# Side-chain changes in a minibinder against a GAF domain-containing protein

The target was a GAF domain-containing protein from a Thiotrichaceae bacterium.

Target sequence: MLILQEITFLISNQASLQQVFKKSLEGIVKGVGFERAMLSLISPDRSHYSARLVLGERSSLLQDYFNFPINEEHDIFSKVLMEGSELLIEDISEAGWRQVTREDFLEKCGANSLIIASLRLGSKAIGFIYADNGVSHQPISAEQYRGFIQFVAQARLAIQVGAASRR

Starting binder sequence: SEERRRRIRERAVELRRALESSSSSSSEELEELYWEYIEVMVEFRYLEEISDSISSEEEDEILREIRAFLRRLEERRRQQ

Structure prediction before any mutation:
Amino acid sequence: MLILQEITFLISNQASLQQVFKKSLEGIVKGVGFERAMLSLISPDRSHYSARLVLGERSSLLQDYFNFPINEEHDIFSKVLMEGSELLIEDISEAGWRQVTREDFLEKCGANSLIIASLRLGSKAIGFIYADNGVSHQPISAEQYRGFIQFVAQARLAIQVGAASRR
Amino acid sequence: SEERRRRIRERAVELRRALESSSSSSSEELEELYWEYIEVMVEFRYLEEISDSISSEEEDEILREIRAFLRRLEERRRQQ
Repeated sequence: MLILQEITFLISNQASLQQVFKKSLEGIVKGVGFERAMLSLISPDRSHYSARLVLGERSSLLQDYFNFPINEEHDIFSKVLMEGSELLIEDISEAGWRQVTREDFLEKCGANSLIIASLRLGSKAIGFIYADNGVSHQPISAEQYRGFIQFVAQARLAIQVGAASRR
Repeated sequence: SEERRRRIRERAVELRRALESSSSSSSEELEELYWEYIEVMVEFRYLEEISDSISSEEEDEILREIRAFLRRLEERRRQQ
């Protein structure tokens, strides 16, 4: 995929994290075919997270929605971020998800299914990448899942390379 | 190493001063400053992981600068 090659080039030439993250979201939306993608970052004092980059149809809804204190007990996004995990939610309306997602998510963001993956440096949370198929409610296919993970892996690599190469 | 830690502190202070001295910053300029701080934060996390010791006093000082920067940045964004 050409976008993956562009990200590899950016990393090799020590491009900024912002440049790599923007290209990663482009790969998720335009390359893999998700309708929307978003990147959230943890605050440096680790007290909250907020959306910093968005791409796709009606992605401003994600930008407006994601700005929350860390709450691992009642917020699945906080839990994924802090645990360093990946999560596919096939149907957010299922009872199990309602206990750990905010009541207004479906109404305000419009997505029924979504995928999230954490970004880390060692044991330290950095943020997470999010993707969905918007209000179309198309299921996230196995191909979409694999493609998402590929671009997240490149974003994770950029964090490692950027941190290690500073002199 | 000690030089890298000093450089991180100096960069954090420099970025905070840049935020304070800019009275006409657009939201795009403020977002650029935020991303520069993200690079500083990532480098700080890296030093924590490789076990180059940072005294708790140095760590607290760096975190205070980062928190002060974020508070000011959020205030400036609300004013736009």

All structures were generated by modelling, and every effect on binding was predicted from those models rather than measured.

## 1. p.Val42Ile

The first step lengthened Val42, in the binder's second helix. The starting design had no reliable placement on the target, so valine had no assignable partners.

The variant ranked about the same. It too lacked a dependable pose, suggesting that an extra methylene could not establish an interface here. The starting design remained the incumbent.

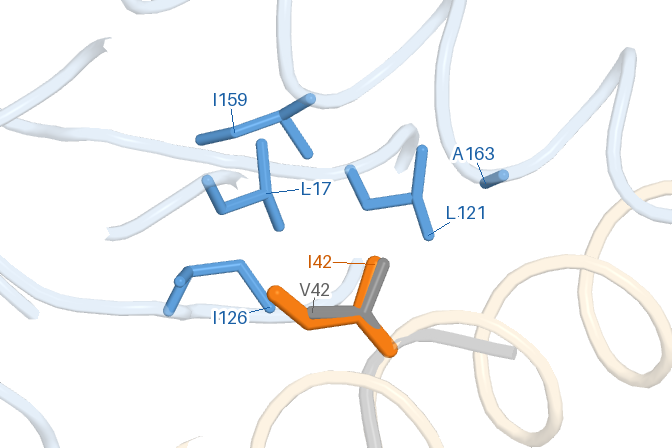
The p.Val42Ile change near target Leu17, Ile159 and Ala163, with the old side chain gray, the new one orange and target residues blue. Each close-up shows one of several predicted models, with close polar atoms joined by dashes; the text counts only contacts that most of the models share.

## 2. p.Arg45Val

One turn further along, binder Arg45, likewise without defined contacts, became valine.

Predicted binding was stronger, and this design became the incumbent. A credible pose emerged, with Val45 against target Leu121 and Lys124. A compact hydrocarbon probably suited the leucine and the lysine's aliphatic stem better than a long, positively charged side chain.

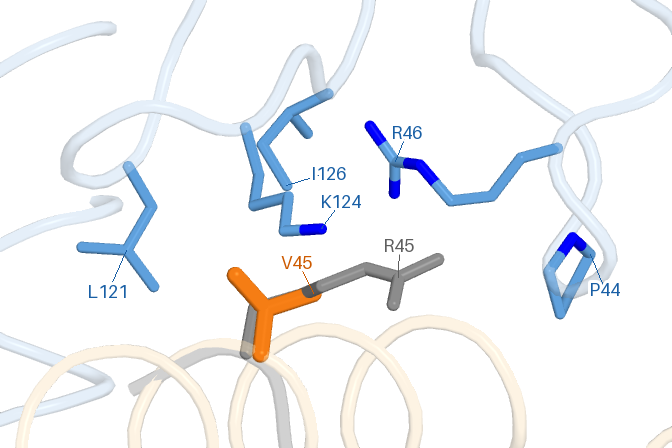
The p.Arg45Val change with target Leu121, Lys124 and Ile126.

## 3. p.Val42Gly and p.Tyr46Leu

Two second-helix residues were made smaller. Binder Val42 had rested on target Leu17 and Ala163, and binder Tyr46 on target Ala163 and Ala164.

The pair scored far below the incumbent and was discarded. No reliable pose survived. Both changes reduced the surface available to a nonpolar patch, and glycine also tends to destabilize helices, so either could have been responsible.

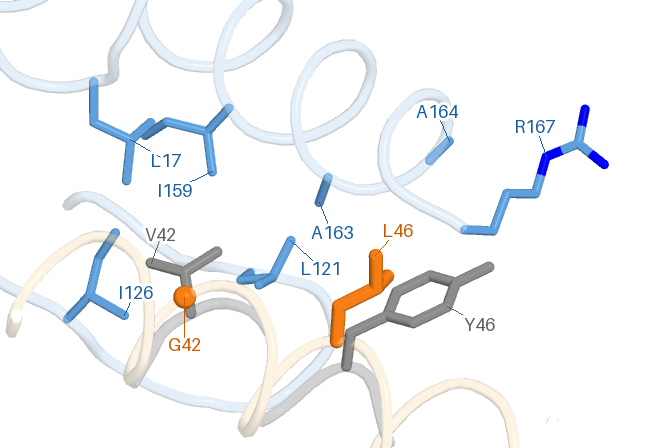
The p.Val42Gly and p.Tyr46Leu changes near target Leu17, Ala163 and Ala164.

## 4. p.Met41Phe

Phenylalanine replaced binder Met41, which had lain against target Pro44 and Ile126.

The resulting design was predicted to bind more tightly and took over as incumbent. Phe41 contacted target Ile42 and Pro44, while binder Val45 picked up target Ile126 and binder Tyr46 reached target Leu121. Binder Arg67 also met target Asp45, although binder Trp35 left target Arg52. The rigid ring plausibly fitted the proline better than flexible methionine and helped seat its neighbours.

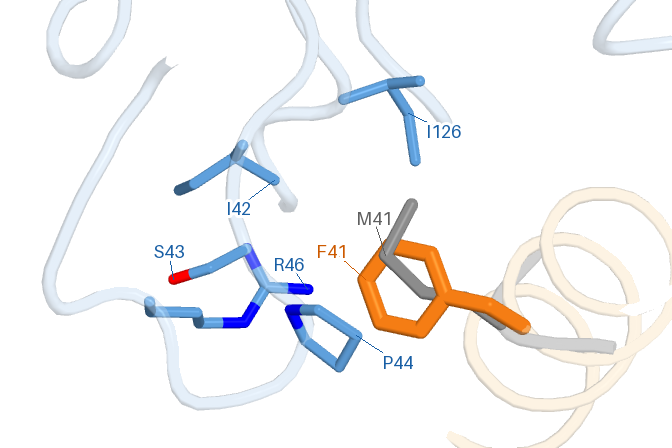
The p.Met41Phe change beside target Ile42, Pro44 and Ile126.

## 5. p.Tyr34His and p.Glu49Ile

These changes lay far apart along the second helix. Binder Tyr34 had touched target Leu41 and Arg52, hydrogen-bonding to the latter. Binder Glu49 had lain over the target's Gly122–Ser123 loop, hydrogen-bonding to the serine's backbone and side chain.

Predicted binding was far weaker, and the incumbent stood. The binder could no longer be placed with confidence. Histidine has less reach than tyrosine, and isoleucine's side chain cannot hydrogen-bond, but their effects could not be separated.

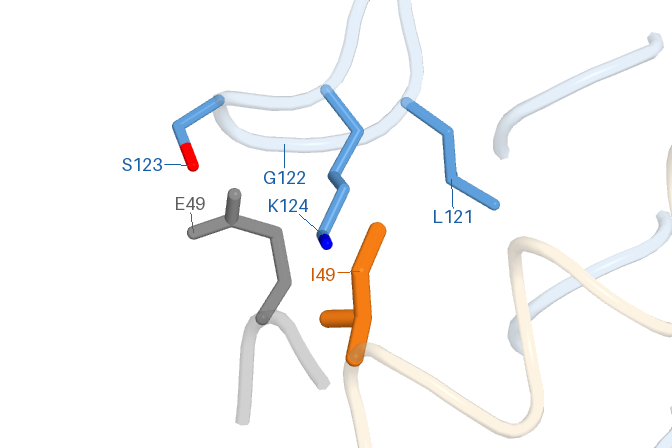
The p.Glu49Ile change at target Gly122, Ser123 and Lys124.

## 6. p.Glu49Lys

This step reversed the charge of binder Glu49, the hydrogen-bonding partner of target Ser123.

The variant ranked worse and was dropped. Lys49 touched only target Gly122, and the salt bridge between binder Glu48 and target Lys124 disappeared. Beyond forfeiting the serine bonds, lysine brought a positive charge near Lys124, which may have been unfavorable.

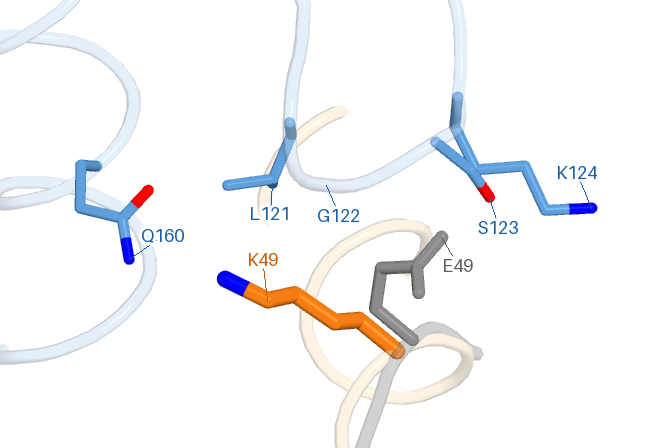
The p.Glu49Lys change alongside target Gly122, Ser123 and Lys124.

## 7. p.Glu39Arg and p.Glu48Val

Two second-helix glutamates were exchanged together. Binder Glu39 had contacted target Leu17, hydrogen-bonded to its backbone and paired with target Arg166. Binder Glu48 had formed a salt bridge with target Lys124.

This design was predicted to bind far more weakly and was not retained. Its placement became uncertain. Removing two acids that faced basic residues, and making one of them basic, probably spoiled the charge match, though neither change was isolated.

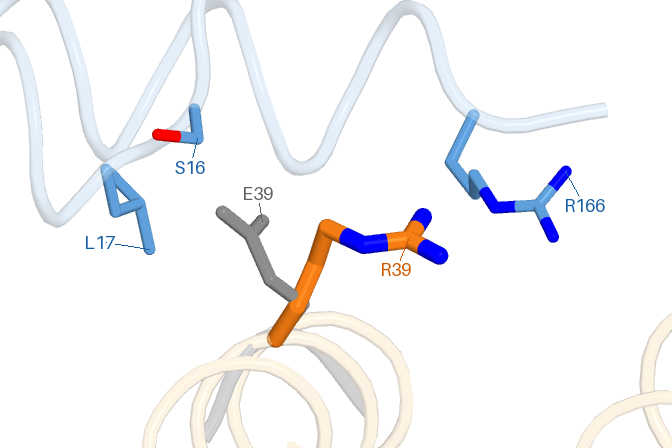
The p.Glu39Arg change with target Ser16, Leu17 and Arg166.

## 8. p.Phe41Gln

Binder Phe41, whose ring sat against target Ile42 and Pro44, was changed to glutamine.

The incumbent stayed, as the variant scored far below it. No convincing pose remained. Methionine, of similar length to glutamine, had supported a pose, so the likely problem was a polar amide facing a hydrophobic surface.

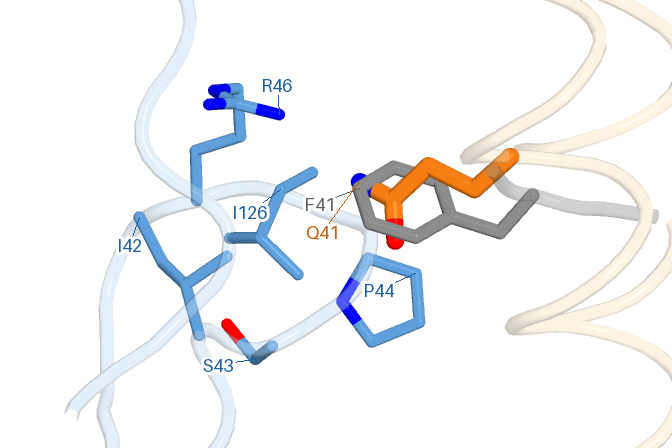
The p.Phe41Gln change next to target Ile42, Ser43 and Pro44.

## 9. p.Arg67Gln and p.Arg71Glu

Two arginines in the binder's third helix were replaced. Arg67 had leaned on target Asp45, whereas Arg71 had no persistent target contact.

Predicted binding was far stronger, and both changes entered the incumbent. Gln67 lay against target Pro44 and Asp45 and hydrogen-bonded to the aspartate's backbone. Binder Leu70 gained target Ser43, and binder Arg7 bonded to the backbone of target Arg166. Some contacts lapsed, including the bridge from binder Glu48 to target Lys124.

The shorter, neutral glutamine may have let the helix settle against this loop. Glu71, however, placed a like charge near target Asp45, so its contacts did not explain the gain, and neither change could be credited alone.

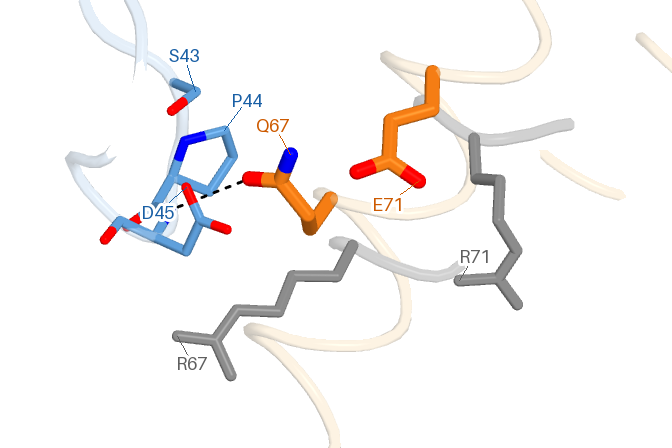
The p.Arg67Gln and p.Arg71Glu changes by target Ser43, Pro44 and Asp45.

## 10. p.Arg7Ala and p.Tyr37Leu

In the first helix, binder Arg7 had touched target Arg167 and hydrogen-bonded to the backbones of Arg166 and Arg167. In the second, binder Tyr37 had rested on target Pro44. They became alanine and leucine, respectively.

The pair ranked worse and was set aside. Neither new residue held a target contact, and binder Leu63 and Leu70 lost target Pro44 and Ser43. Gains elsewhere, including a bond from binder Arg4 to the backbone of target Ala163, apparently did not compensate for the shorter reach at one or both positions.

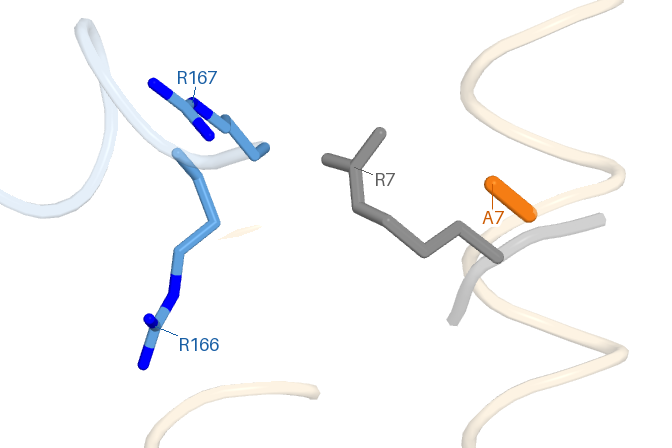
The p.Arg7Ala change near target Arg166 and Arg167.

## 11. p.Arg11His and p.Glu74Phe

Binder Arg11, in the first helix, had no lasting target partner, while binder Glu74, in the third, had formed a salt bridge with target Arg52. They were changed to histidine and phenylalanine.

The design scored far below the incumbent and was rejected. Neither replacement engaged the target steadily, and the pose shifted, bringing binder Ala12, Leu15 and Arg16 onto the target's Ser43–Pro44 loop. Binder Tyr34 also lost its hydrogen bond to target Arg52. Removing the salt bridge may have loosened the orientation, although His11 could have contributed.

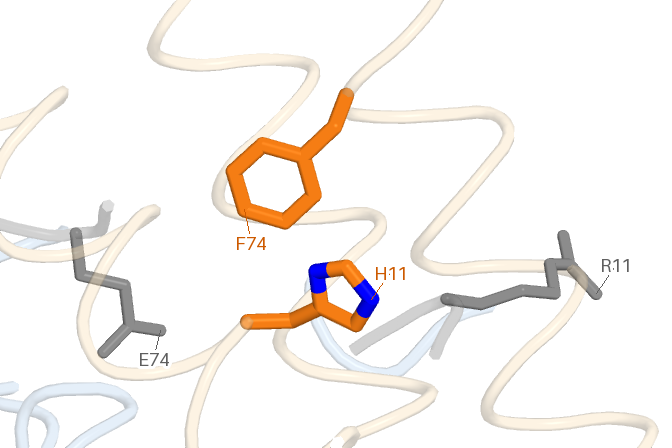
The p.Glu74Phe and p.Arg11His changes, with the old binder laid onto the new pose and no target residue close enough to draw.

## 12. p.Glu39Leu and p.Glu49Lys

Lysine was tried again at position 49, now with leucine at 39. Binder Glu39 had touched target Leu17 and bonded to its backbone, while binder Glu49 had held the target's Gly122–Ser123 loop.

Predicted binding was far weaker, leaving the incumbent in place. The models gave no trustworthy pose. Lys49 alone had been less damaging, which suggested an added cost from losing Glu39's hydrogen bond, although that comparison involved an earlier incumbent.

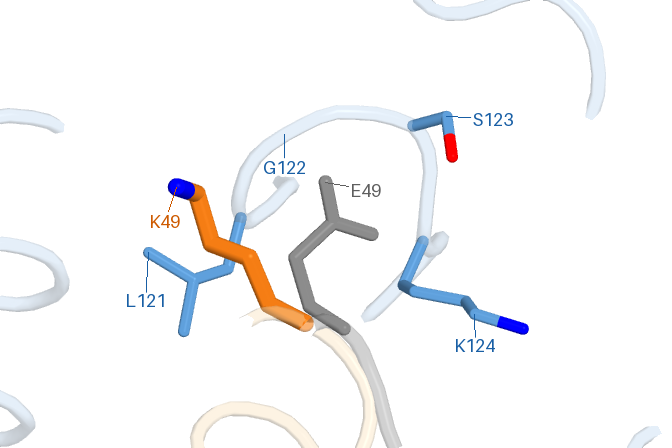
The p.Glu49Lys change against target Leu121, Gly122, Ser123 and Lys124.

## 13. p.Glu43Asp and p.Glu49Val

Binder Glu43, in the second helix, had only grazed target Arg166 and was shortened to aspartate. Binder Glu49, still hydrogen-bonded to target Ser123, became valine.

The variant ranked level with the incumbent and was not adopted. Asp43 formed a salt bridge with target Arg166, and Val49 contacted target Gly122 and Lys124 without bonding to the serine. At target Arg52, a bridge from binder Glu31 appeared as the hydrogen bond from binder Tyr34 vanished. Gains may have balanced losses, or a small neutral residue at 49 may simply have been tolerated.

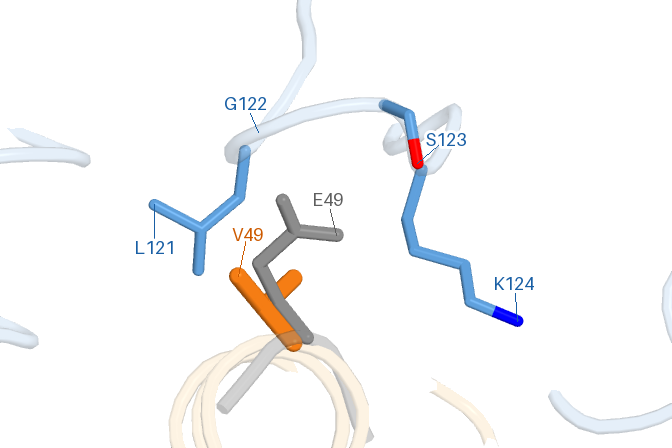
The p.Glu49Val change with target Gly122, Ser123 and Lys124.

## 14. p.Arg72Glu

The charge was reversed at binder Arg72, a third-helix residue with no consistent target contact.

Predicted binding was essentially unchanged, and the incumbent was kept. Glu72 also stayed clear of the target, which probably explained the tolerance. Small rearrangements elsewhere included a hydrogen bond from binder Glu74 to target His48.

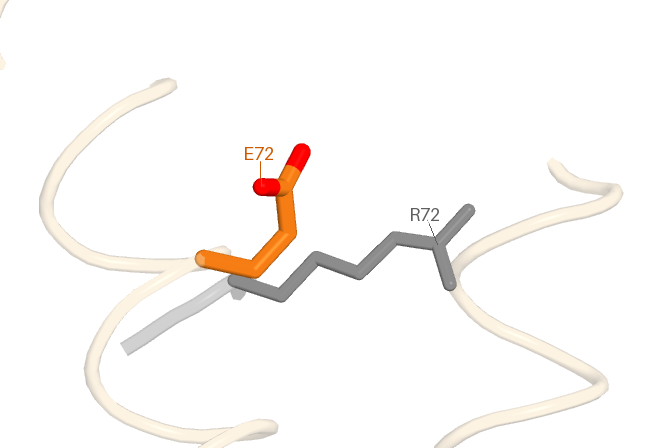
The p.Arg72Glu change, with no target residue near enough to draw.

## 15. p.Gln67Glu

Glutamate replaced binder Gln67, which had contacted target Pro44 and Asp45 and hydrogen-bonded to the latter's backbone.

This variant was predicted to bind more weakly and was dropped. Glu67 kept the proline contact but lost the hydrogen bond and put a negative charge near target Asp45. Since the two side chains are nearly identical in shape, repulsion and the loss of the amide donor were the likely causes.

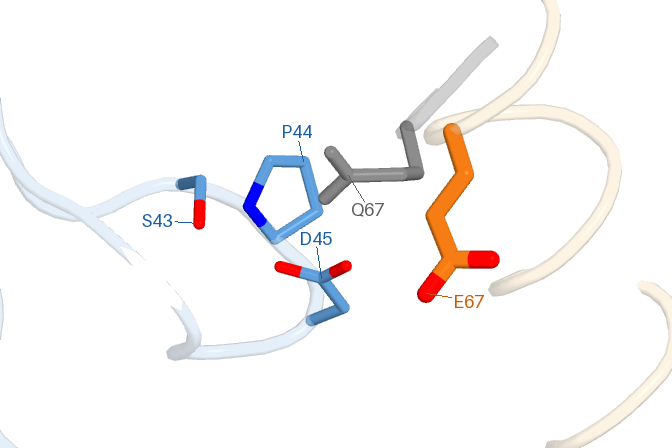
The p.Gln67Glu change facing target Ser43, Pro44 and Asp45.

## 16. p.Ile62Val

Binder Ile62, in the third helix and without a stable target contact, was shortened to valine.

The design ranked far worse and was not carried forward. Val62 was equally uninvolved with the target, yet binder Arg7 lost its bond to the backbone of target Arg166, and binder Glu48 switched its salt bridge from target Arg46 to Lys124. Direct contacts did not explain the drop; altered packing within the binder was one possibility.

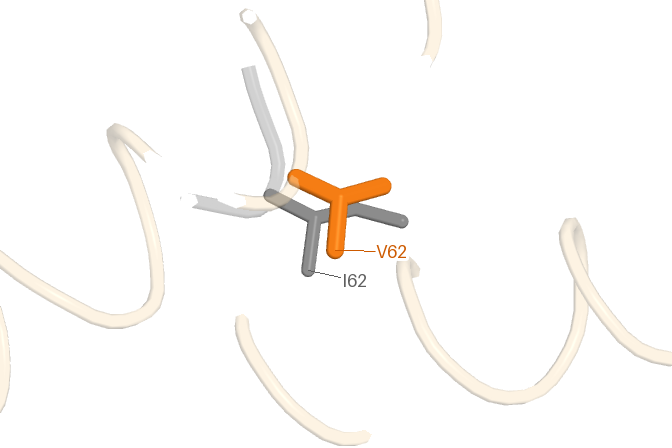
The p.Ile62Val change, with no target residue within drawing range.

## 17. p.Arg4Lys and p.Leu63Val

Binder Arg4, in the first helix, had lain against target Arg167 despite their like charges. Binder Leu63, in the third, had rested on target Pro44. They became lysine and valine.

Predicted binding was far weaker, and the incumbent held. Lys4 bonded to the backbone of target Arg166, while binder Arg7 lost its bond there. Val63 contacted target Asp45 instead of Pro44. Trading proline packing for a charged neighbour may have been costly, but the changes were not tested separately.

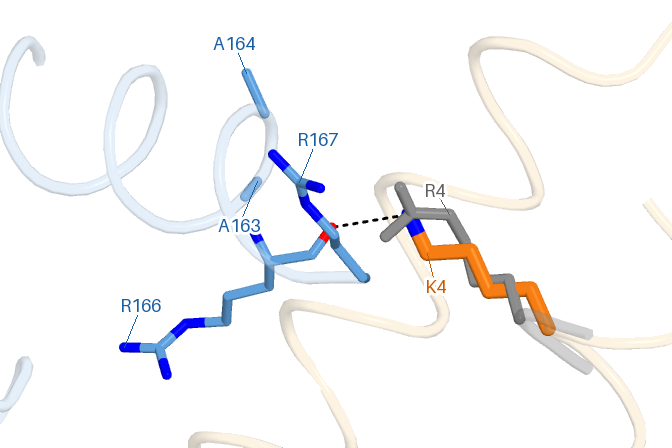
The p.Arg4Lys change near target Ala164, Arg166 and Arg167.

## The final design and what the target favors

The best design came from step 9 and carried p.Met41Phe, p.Arg45Val, p.Arg67Gln and p.Arg71Glu. It ranked far better than the start and had a confidently predicted interface.

Final binder sequence: SEERRRRIRERAVELRRALESSSSSSSEELEELYWEYIEVFVEFVYLEEISDSISSEEEDEILREIQAFLERLEERRRQQ

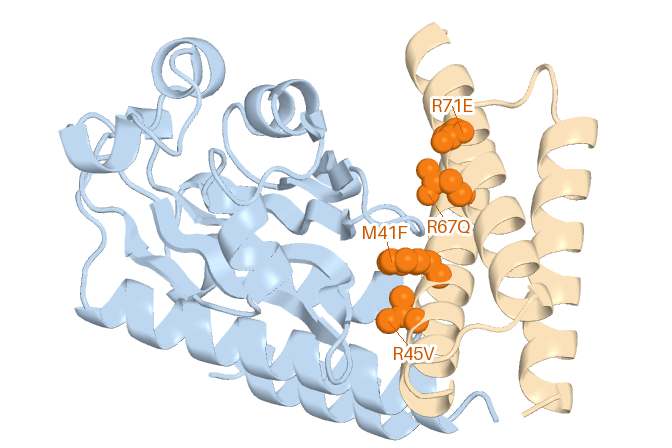
The whole final complex, with the target pale blue, the binder pale orange and side chains that differ from the start as orange spheres.

The predictions favored a hydrophobic face on the binder's second helix. The clearest evidence supported an aromatic residue at 41 against target Ile42 and Pro44, and a compact nonpolar residue at 45 against target Leu121, Lys124 and Ile126. Binder Val42 and Tyr46 extended this face over target Leu17, Ala163 and Ala164. The third helix helped cover target Pro44 through Leu63 and Ile66, with a neutral amide at 67 bonding to the backbone of target Asp45.

Polar contacts framed this core: binder Arg7 and Glu39 to the backbones of target Arg166 and Leu17, binder Tyr34 and Glu74 to target Arg52, and binder Glu49 to target Ser123. The first four were altered only in paired changes, so their individual importance remained uncertain, and valine could stand in at 49 alongside Asp43.

The predictions disfavored glutamine at binder position 41, arginine at 45, lysine at 49, glutamate at 67, and shrinking 42 and 46 together. They also favored keeping Ile62, even though it made no steady contact with the target.